# Following an antibody across the surface of an L,D-transpeptidase domain

The surface in question is a set of strands and the loops beside them, formed by the first and last stretches of the target's chain. It mixes hydrophobic side chains with acidic and basic ones. The target is an L,D-TPase catalytic domain-containing protein from Paraburkholderia, and the binder is an antibody Fv with a heavy chain (HC) and a light chain (LC).

Target sequence: MVWIYKHESHKLYHDDEYITDTGYSGKGEHKDRHSSQYVRDKGPIPVGLYEITAPFPHPKTGRHSMRLNPVAGTSLGGRDGFMIHGDSIKEPGNASNGCIVLHLPYRQQIWNSGDRMLRVEHP

Starting design: VH: EVQLVESGGGLVQPGGSLRLSCAASGFTFSDYKMHWVRQAPGKGLEWVSAIRHNGDKTYYADSVKGRFTISRDNSKNTLYLQMNSLRAEDTAVYYCARHLDSYSVSISGLAVWGQGTLVTVSS VL: DIQMTQSPSSLSASVGDRVTITCQASQDSKGPLNWYQQKPGKAPKLLIYDDSKLQTGVPSRFSGSGSGTDFTFTISSLQPEDIATYYCQQSYRGIYTFGQGTKVEIK

Backbone model:
């Protein structure tokens, strides 16, 4: 079973269930834009399959940050360091250089599900 | 080759019970969410029930809740539908179905189907 | 629960015609919409999933589009082998719902 994050619509799915569209990946005009997925530090997380790792407190992104490790065959266009983490308190909506930003209840739901795979896809 | 083969259909009187089986082969059965879908003679498709890959969640159409029980035995690669308190409107061909693969459950629809087994509920 | 309403219930068209079938959901589930073909006496076959994605091995004359509550299935040039009943389907909170079906015949 797998979690799915969509480019453009920024919809999150698990199993057969729509979860939310309140997350984002990337910033500005490149936020969630499929055509920007290889724009360094601005585009959304590239299309592919990722392993979700255990939550940890991160000095910059805060509690319950989870690293996303690409599975073989996922092309990152030289980008790296993708995570799922929380939003900026100071600048909401601008916390991502490509990481997926989700509210804490959704991050907890992801980890508590026991399902450790995330697919990013377009459309 | 991937195969789903339903069995256990037949003639039963109203109020009776019947257990359907679906034998799976050619894939790792325990990785897949499974479904029952039925079709009354000359009518459209009606989804009946689903069960997660490990059996931890089950889902039912309102029309069968409390009367039908979906189950699976992953050691036997077999899906079951126990049908109790049968009614004339339960007369249908019953199909078992699977998603394309375990990574696409949320988006793939029902990609693999058996050929169905006929249940007739009549006096 | 979501109800799915297809239009039309049936149609007849000539070989080579463009055929359009619509599917309307009673509410926006935010979930993907799928399209199935069922030929007489056979199990259903998945054609289109996730609104517009073509299943492997399905001819390119089949397409799907739409969003929200309004979805469209198109056969760009009807062929004799396309005689079938077509169903839309969506899921909401783990419950699957099919449309009532659209029967397609050749004139």
């Amino acid at each position: 079973m797998v979690w799915i994050y969509k480019h453009e619509s920024h919809k999150l799915y698990h199993d057969d269930e729509y979860i939310t569209d309140t997350g984002y990946s990337g910033k500005g005009e490149h936020k969630d834009r499929h055509s920007s997925q290889y724009v360094r530090d601005k585009g959304p997380i590239p299309v592919g399959l990722y392993e979700i790792t255990a939550p940890f407190p991160h000095p910059k992104t805060g509690r319950h940050s989870m690293r996303l490790n690409p599975v073989a065959g996922t092309s990152l266009g030289g980008r790296d360091g993708f995570m799922i983490h929380g939003d900026s308190i100071k600048e909401p909506g601008n916390a991502s250089n490509g990481c997926i930003v989700l509210h804490l209840p959704y991050r907890q739901q992801i980890w508590n599900s026991g399902d450790r795979m995330l697919r990013v896809e377009h459309p | 080759e991937v195969q789903l083969v339903e069995s256990g259909g037949g003639l039963v009187q109203p109020g009776g019970s019947l257990r359907l089986s679906c034998a799976a082969s050619g894939f790792t059965f325990s990785d897949y969410k499974m479904h029952w879908v039925r079709q009354a003679p000359g009518k459209g498709l009606e989804w009946v029930s689903a069960i997660r890959h490990n059996g931890d969640k089950t889902y039912y159409a309102d029309s069968v809740k409390g009367r039908f029980t979906i189950s699976r035995d992953n050691s036997k690669n077999t899906l079951y539908l126990q049908m109790n308190s049968l009614r004339a409107e339960d007369t249908a061909v019953y199909y078992c179905a699977r998603h394309l693969d375990s990574y696409s459950v949320s988006i793939s629809g029902l990609a693999v189907w058996g050929q169905g087994t006929l249940v007739t509920v009549s006096s | 629960d979501i109800q799915m309403t297809q239009s039309p219930s049936s149609l007849s068209a000539s070989v080579g015609d463009r055929v359009t079938i619509t599917c309307q959901a009673s509410q926006d589930s935010k979930g993907p919409l799928n399209w199935y073909q069922q030929k007489p006496g056979k199990a259903p076959k998945l054609l289109i999933y996730d609104d517009s994605k073509l299943q492997t091995g399905v001819p390119s004359r089949f397409s799907g589009s739409g969003s929200g509550t309004d979805f469209t299935f198109t056969i760009s040039s009807l062929q004799p082998e396309d005689i079938a009943t077509y169903y839309c389907q969506q899921s909401y909170r783990g419950i699957y719902t099919f449309g009532q079906g659209t029967k397609v015949e050749i004139k």

Every structure here is modeled, and every verdict on binding is a prediction, not a measurement. Numbering runs sequentially along each chain, with no antibody scheme. Binder residues are marked HC or LC, and unmarked residues are the target's. Each round mutates the working design, the best so far, and is compared with it.

## Round 1: HC position 52

We begin with R to I at position 52, in CDR-H2. The arginine lies against the target's M1 and forms a salt bridge with D115.

On this mutation, predicted binding suffers badly, and it is dropped. The variant has no reliable placement on the target. Isoleucine is shorter and uncharged, so losing the salt bridge is a likely cause.

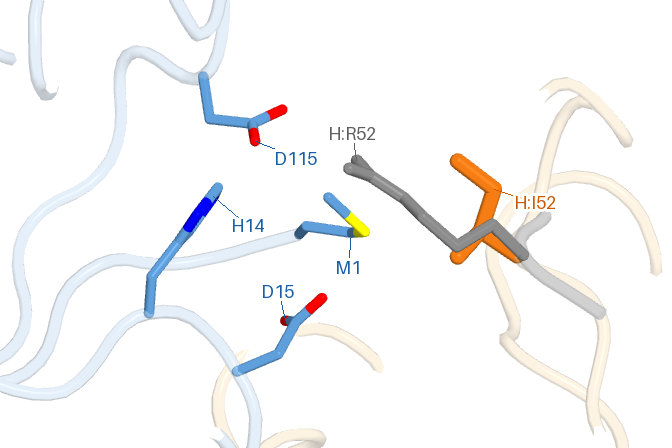
HC R to I at position 52 near M1, H14, D15 and D115, with the old side chain gray, the new one orange and target residues blue. These views use one predicted model apiece and draw its polar contacts as dashes; the text follows the consensus of the predictions, so the two can differ.

## Round 2: HC position 53

Next door comes H to L at position 53. The histidine only grazes M1.

Predicted affinity turns out about the same, so histidine stays. Leucine sits more snugly against the methionine, but that hydrophobic contact apparently adds little.

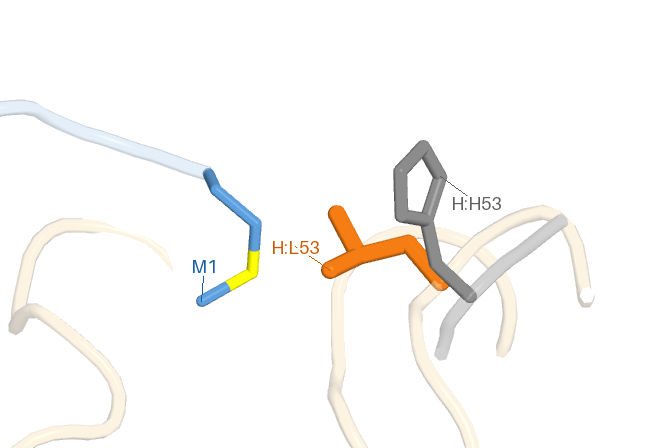
HC H to L at position 53, beside M1.

## Round 3: LC position 29

The mutation is S to G at position 29, in CDR-L1, where serine brushes Y18.

The computed outcome is essentially no change, and serine stays. Glycine brushes Y18 too, suggesting that the hydroxyl matters little.

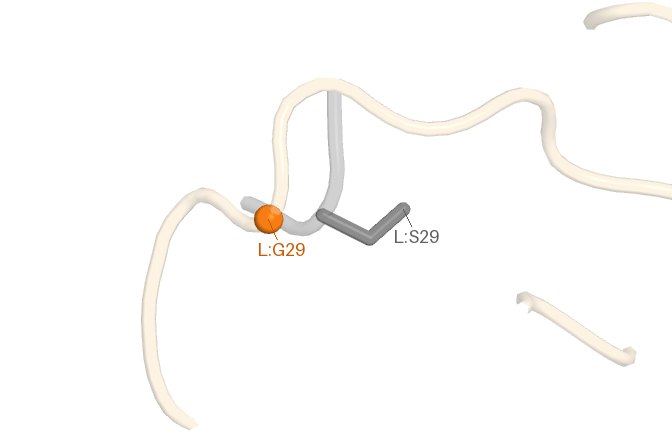
LC S to G at position 29, with no target residue close enough to draw.

## Round 4: HC positions 33 and 103

This round pairs K to R at position 33 with Y to L at position 103. The lysine, in CDR-H1, forms a salt bridge with D16, while the tyrosine, in CDR-H3, lightly touches V2 and R119.

Under this variant, the modeled interaction is strongly disfavored, and both mutations are discarded. No convincing complex emerges. Arginine keeps the charge but changes its shape, and leucine removes a ring, so either could be responsible.

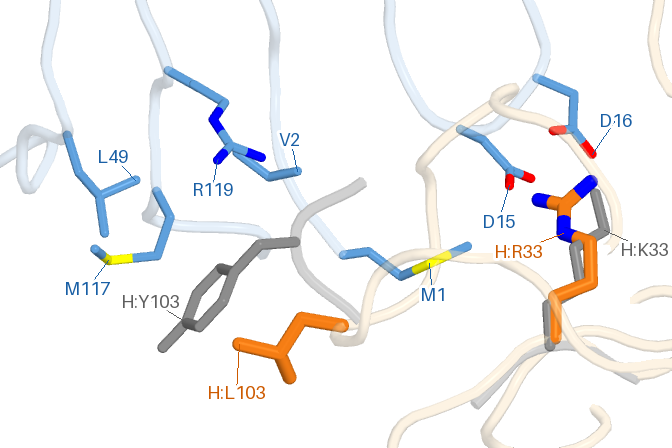
HC K to R at position 33 and Y to L at position 103, overlaid on the earlier pose near V2, D16 and R119.

## Round 5: HC positions 106 and 107

In CDR-H3, S to V at position 106 accompanies I to K at position 107. The serine skims I4 and the stretch from Y13 to D16, and the isoleucine rests against I4.

The change seems to hurt predicted binding severely and is not kept. The model cannot place the binder with confidence. A charge facing hydrophobic I4 is a plausible problem, though valine could also crowd the site.

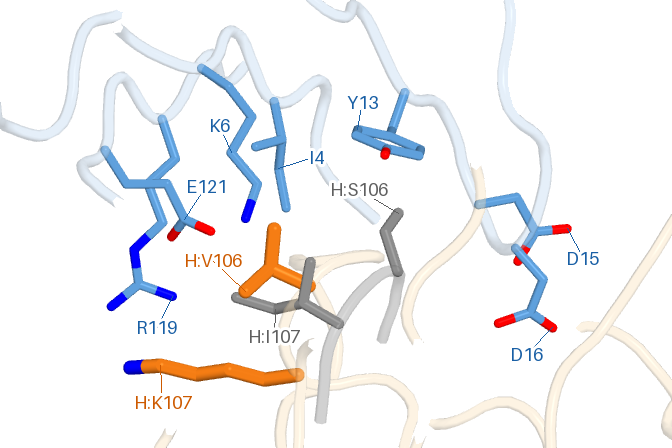
HC S to V at position 106 and I to K at position 107, overlaid on the earlier pose near I4, K6 and Y13.

## Round 6: HC position 104 and LC position 96

The mutations are HC S to R at position 104 and LC Y to F at position 96. The serine grazes V2 and R119. The tyrosine, in CDR-L3, leans on D16 and hydrogen-bonds to it.

For this pair, predicted binding falls sharply, so neither survives. The binding pose becomes uncertain. Arginine may repel R119, and phenylalanine lacks the hydroxyl to bond with D16, but the effects cannot be separated.

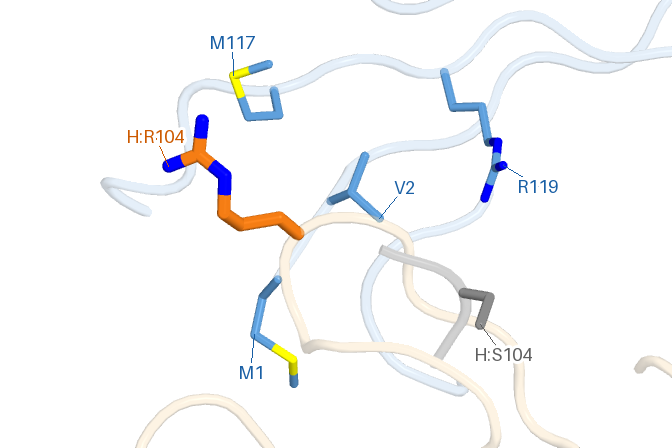
HC S to R at position 104, overlaid on the earlier pose near M1, V2, M117 and R119.

## Round 7: HC position 105 and LC position 92

Here HC V to G at position 105 joins LC Y to H at position 92. The valine sits against M1, while the tyrosine has no lasting target contact.

Predicted affinity turns out much higher, and both mutations enter the working design. Glycine only skims I4 and R119, and histidine makes no steady contact. The gains lie next door: the backbone of HC S104 hydrogen-bonds to R119, and HC S106 to E121. Glycine's flexibility may let CDR-H3 settle against that strand, although neither mutation is tested alone.

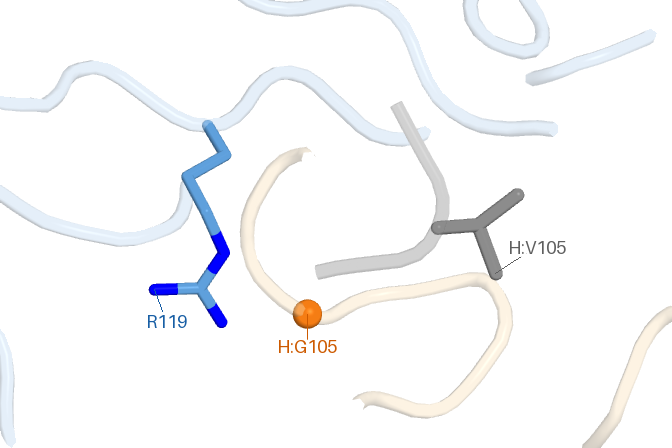
HC V to G at position 105 near R119, with the old binder laid onto the new pose.

## Round 8: HC positions 102 and 103

The binder receives S to G at position 102 and Y to W at position 103. The serine has no steady contact. The tyrosine now nestles against V2, and their backbones share a hydrogen bond.

The computed outcome is a decline, and the pair is dropped. Tryptophan contacts M1 and M117 instead of V2, HC R52 picks up M1, and glycine stays clear of the target. The new packing may not repay the lost backbone bond.

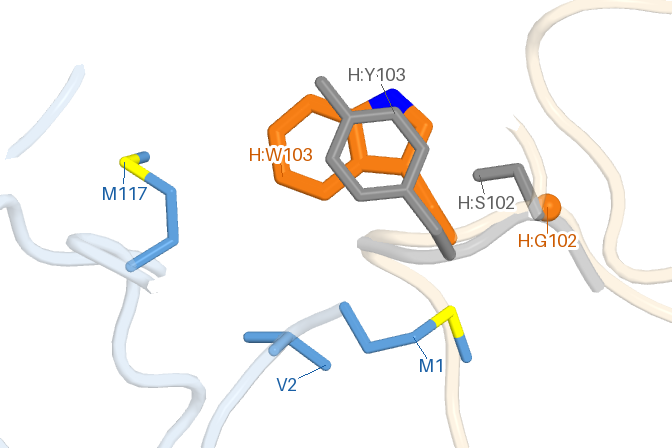
HC S to G at position 102 and Y to W at position 103, near M1, V2 and M117.

## Round 9: HC position 103

Now Y to W at position 103 comes alone, replacing the same tyrosine beside V2.

Under this variant, the modeled interaction is heavily disfavored, so tyrosine remains. Yet tryptophan keeps the backbone bond and touches M1, V2 and M117, while HC H99 gains a hydrogen bond to D16. The contacts do not explain the loss, and the broken bond in round 8 cannot be the whole story. Perhaps the larger ring strains the loop.

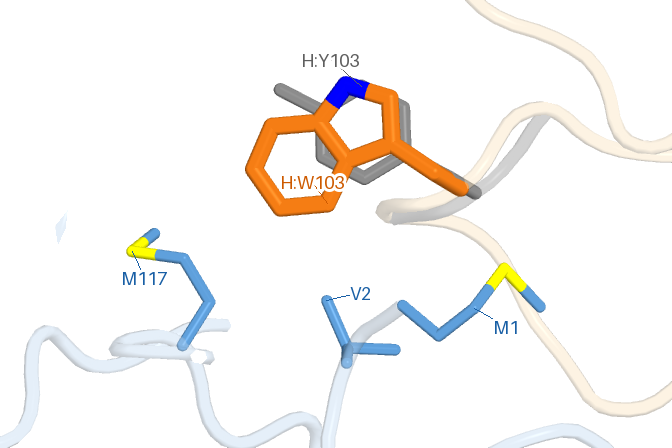
HC Y to W at position 103, near M1, V2 and M117.

## Round 10: HC position 59 and LC position 94

This round combines HC Y to E at position 59 with LC G to N at position 94. The tyrosine, in CDR-H2, hydrogen-bonds to D15, and the glycine, in CDR-L3, just reaches E17.

The change seems to hurt predicted binding greatly and is set aside. No dependable pose is found. Glutamate would bring negative charge to an acidic patch, though asparagine may share the blame.

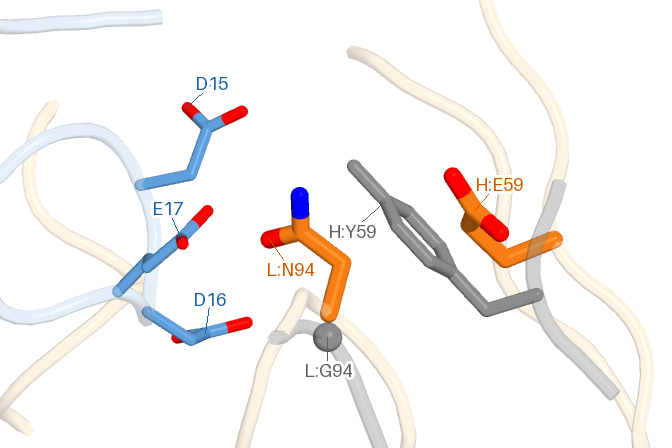
HC Y to E at position 59 and LC G to N at position 94, near D15, D16 and E17.

## Round 11: LC position 31

In CDR-L1 comes G to T at position 31, where glycine brushes Y13 and Y18.

With this mutation, predicted binding suffers, and glycine stays. Threonine adds only a faint contact with D16. Elsewhere, hydrogen bonds from HC S106 to E121 and from LC K53 to the P123 backbone disappear, suggesting that the branched side chain nudges the binder out of position.

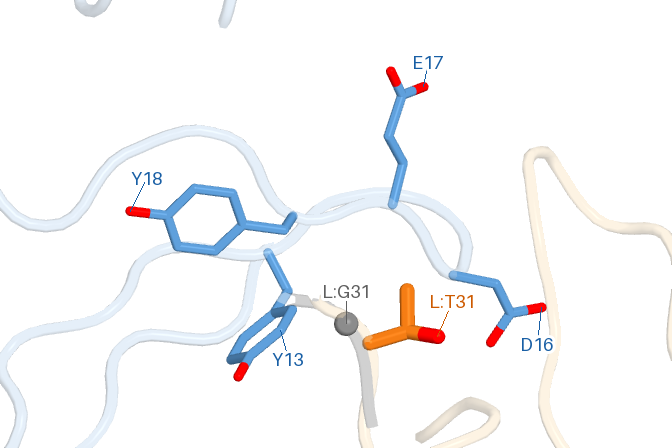
LC G to T at position 31, near Y13, D16, E17 and Y18.

## Round 12: HC positions 59 and 103

The mutations are Y to T at position 59 and Y to T at position 103, replacing the partners of D15 and V2 respectively.

Predicted affinity turns out lower, and both tyrosines are retained. HC T59 loses steady contact, probably being too short, and HC T103 merely grazes M1 and V2. HC R52 also lets go of D15. A new hydrogen bond from HC H99 to D16 apparently cannot compensate.

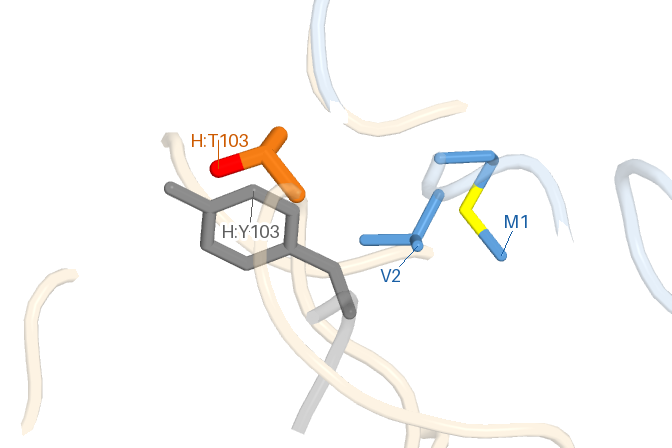
HC Y to T at position 103, near M1 and V2.

## Round 13: LC position 94

The next mutation is G to R at position 94, where glycine makes slight contact with E17.

The computed outcome is an improvement, and arginine joins the working design. It lies along D15 and E17, forms salt bridges with both, and hydrogen-bonds to the backbone and side chain of H14. HC Y59 also closes up against D15. A long, positive side chain appears well matched to this acidic patch.

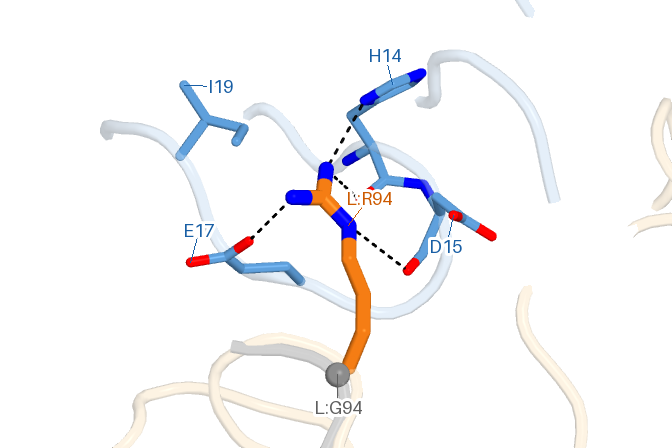
LC G to R at position 94, near H14, D15, E17 and I19.

## Round 14: HC position 104 and LC position 94

HC S to A at position 104 comes with LC R to K at position 94. The serine's backbone bonds to R119, while the arginine engages H14, D15 and E17.

Under this variant, the modeled interaction is disfavored, and neither mutation is kept. Alanine preserves the backbone bond. Lysine keeps the salt bridges but misses the H14 side chain, and packing loosens between HC Y59 and D15 and between LC Y96 and D16. Arginine's broader hydrogen-bonding tip may matter, though alanine could contribute to the loss.

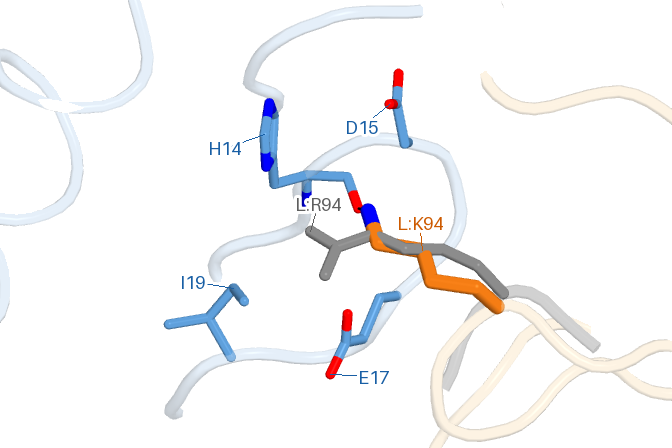
LC R to K at position 94, near H14, D15, E17 and I19.

## Round 15: HC position 103 and LC position 94

This pair is HC Y to G at position 103 and LC R to G at position 94. The tyrosine shares a backbone bond with V2, and the arginine spans H14, D15 and E17.

The change seems to hurt predicted binding and is dropped. HC G103 only brushes R119, and LC G94 only E17. HC H53 gains contact with M1, but HC K33, R52 and Y59 each lose an interaction with D15. Undoing round 13 probably explains at least part of the decline.

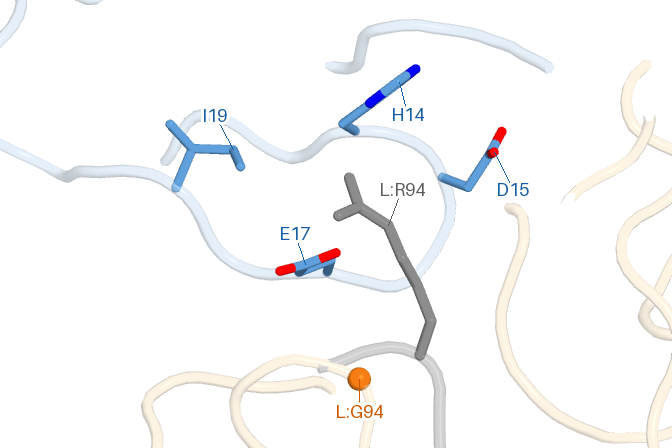
LC R to G at position 94, near H14, D15, E17 and I19.

## What this target wants

The best design is that of round 13, carrying HC V to G at position 105, LC Y to H at position 92 and LC G to R at position 94. It is predicted to bind far better than the start, with a confidently modeled interface.

Final design: VH: EVQLVESGGGLVQPGGSLRLSCAASGFTFSDYKMHWVRQAPGKGLEWVSAIRHNGDKTYYADSVKGRFTISRDNSKNTLYLQMNSLRAEDTAVYYCARHLDSYSGSISGLAVWGQGTLVTVSS VL: DIQMTQSPSSLSASVGDRVTITCQASQDSKGPLNWYQQKPGKAPKLLIYDDSKLQTGVPSRFSGSGSGTDFTFTISSLQPEDIATYYCQQSHRRIYTFGQGTKVEIK

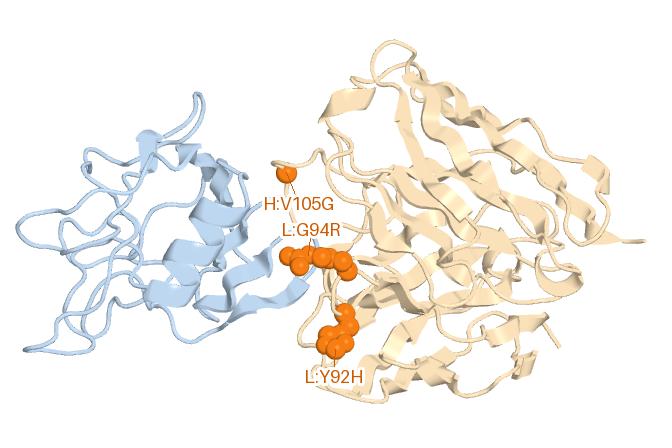
The final complex, with the target pale blue, the binder pale orange and side chains that differ from the start as orange spheres.

The predictions favor positive charges and hydrogen-bond donors around the acidic run of D15, D16 and E17. HC K33, HC R52 and LC R94 supply the charge, with HC R52 also reaching D115, while HC Y59 and LC Y96 supply hydroxyls.

In CDR-H3, they favor tyrosine at 103 beside V2, small residues from 104 to 106 along R119 and E121, and hydrophobic isoleucine at 107 against I4 and Y13. Much of that evidence comes from paired mutations. The untested LC D50 and LC K53 complete the site through salt bridges with K6 and E121 respectively.

The models argue against isoleucine at HC 52, tryptophan at HC 103 and threonine at LC 31, and less conclusively against placing like charges together. Extra packing against M1 brings no predicted reward in these rounds, whereas matching the acidic patch does.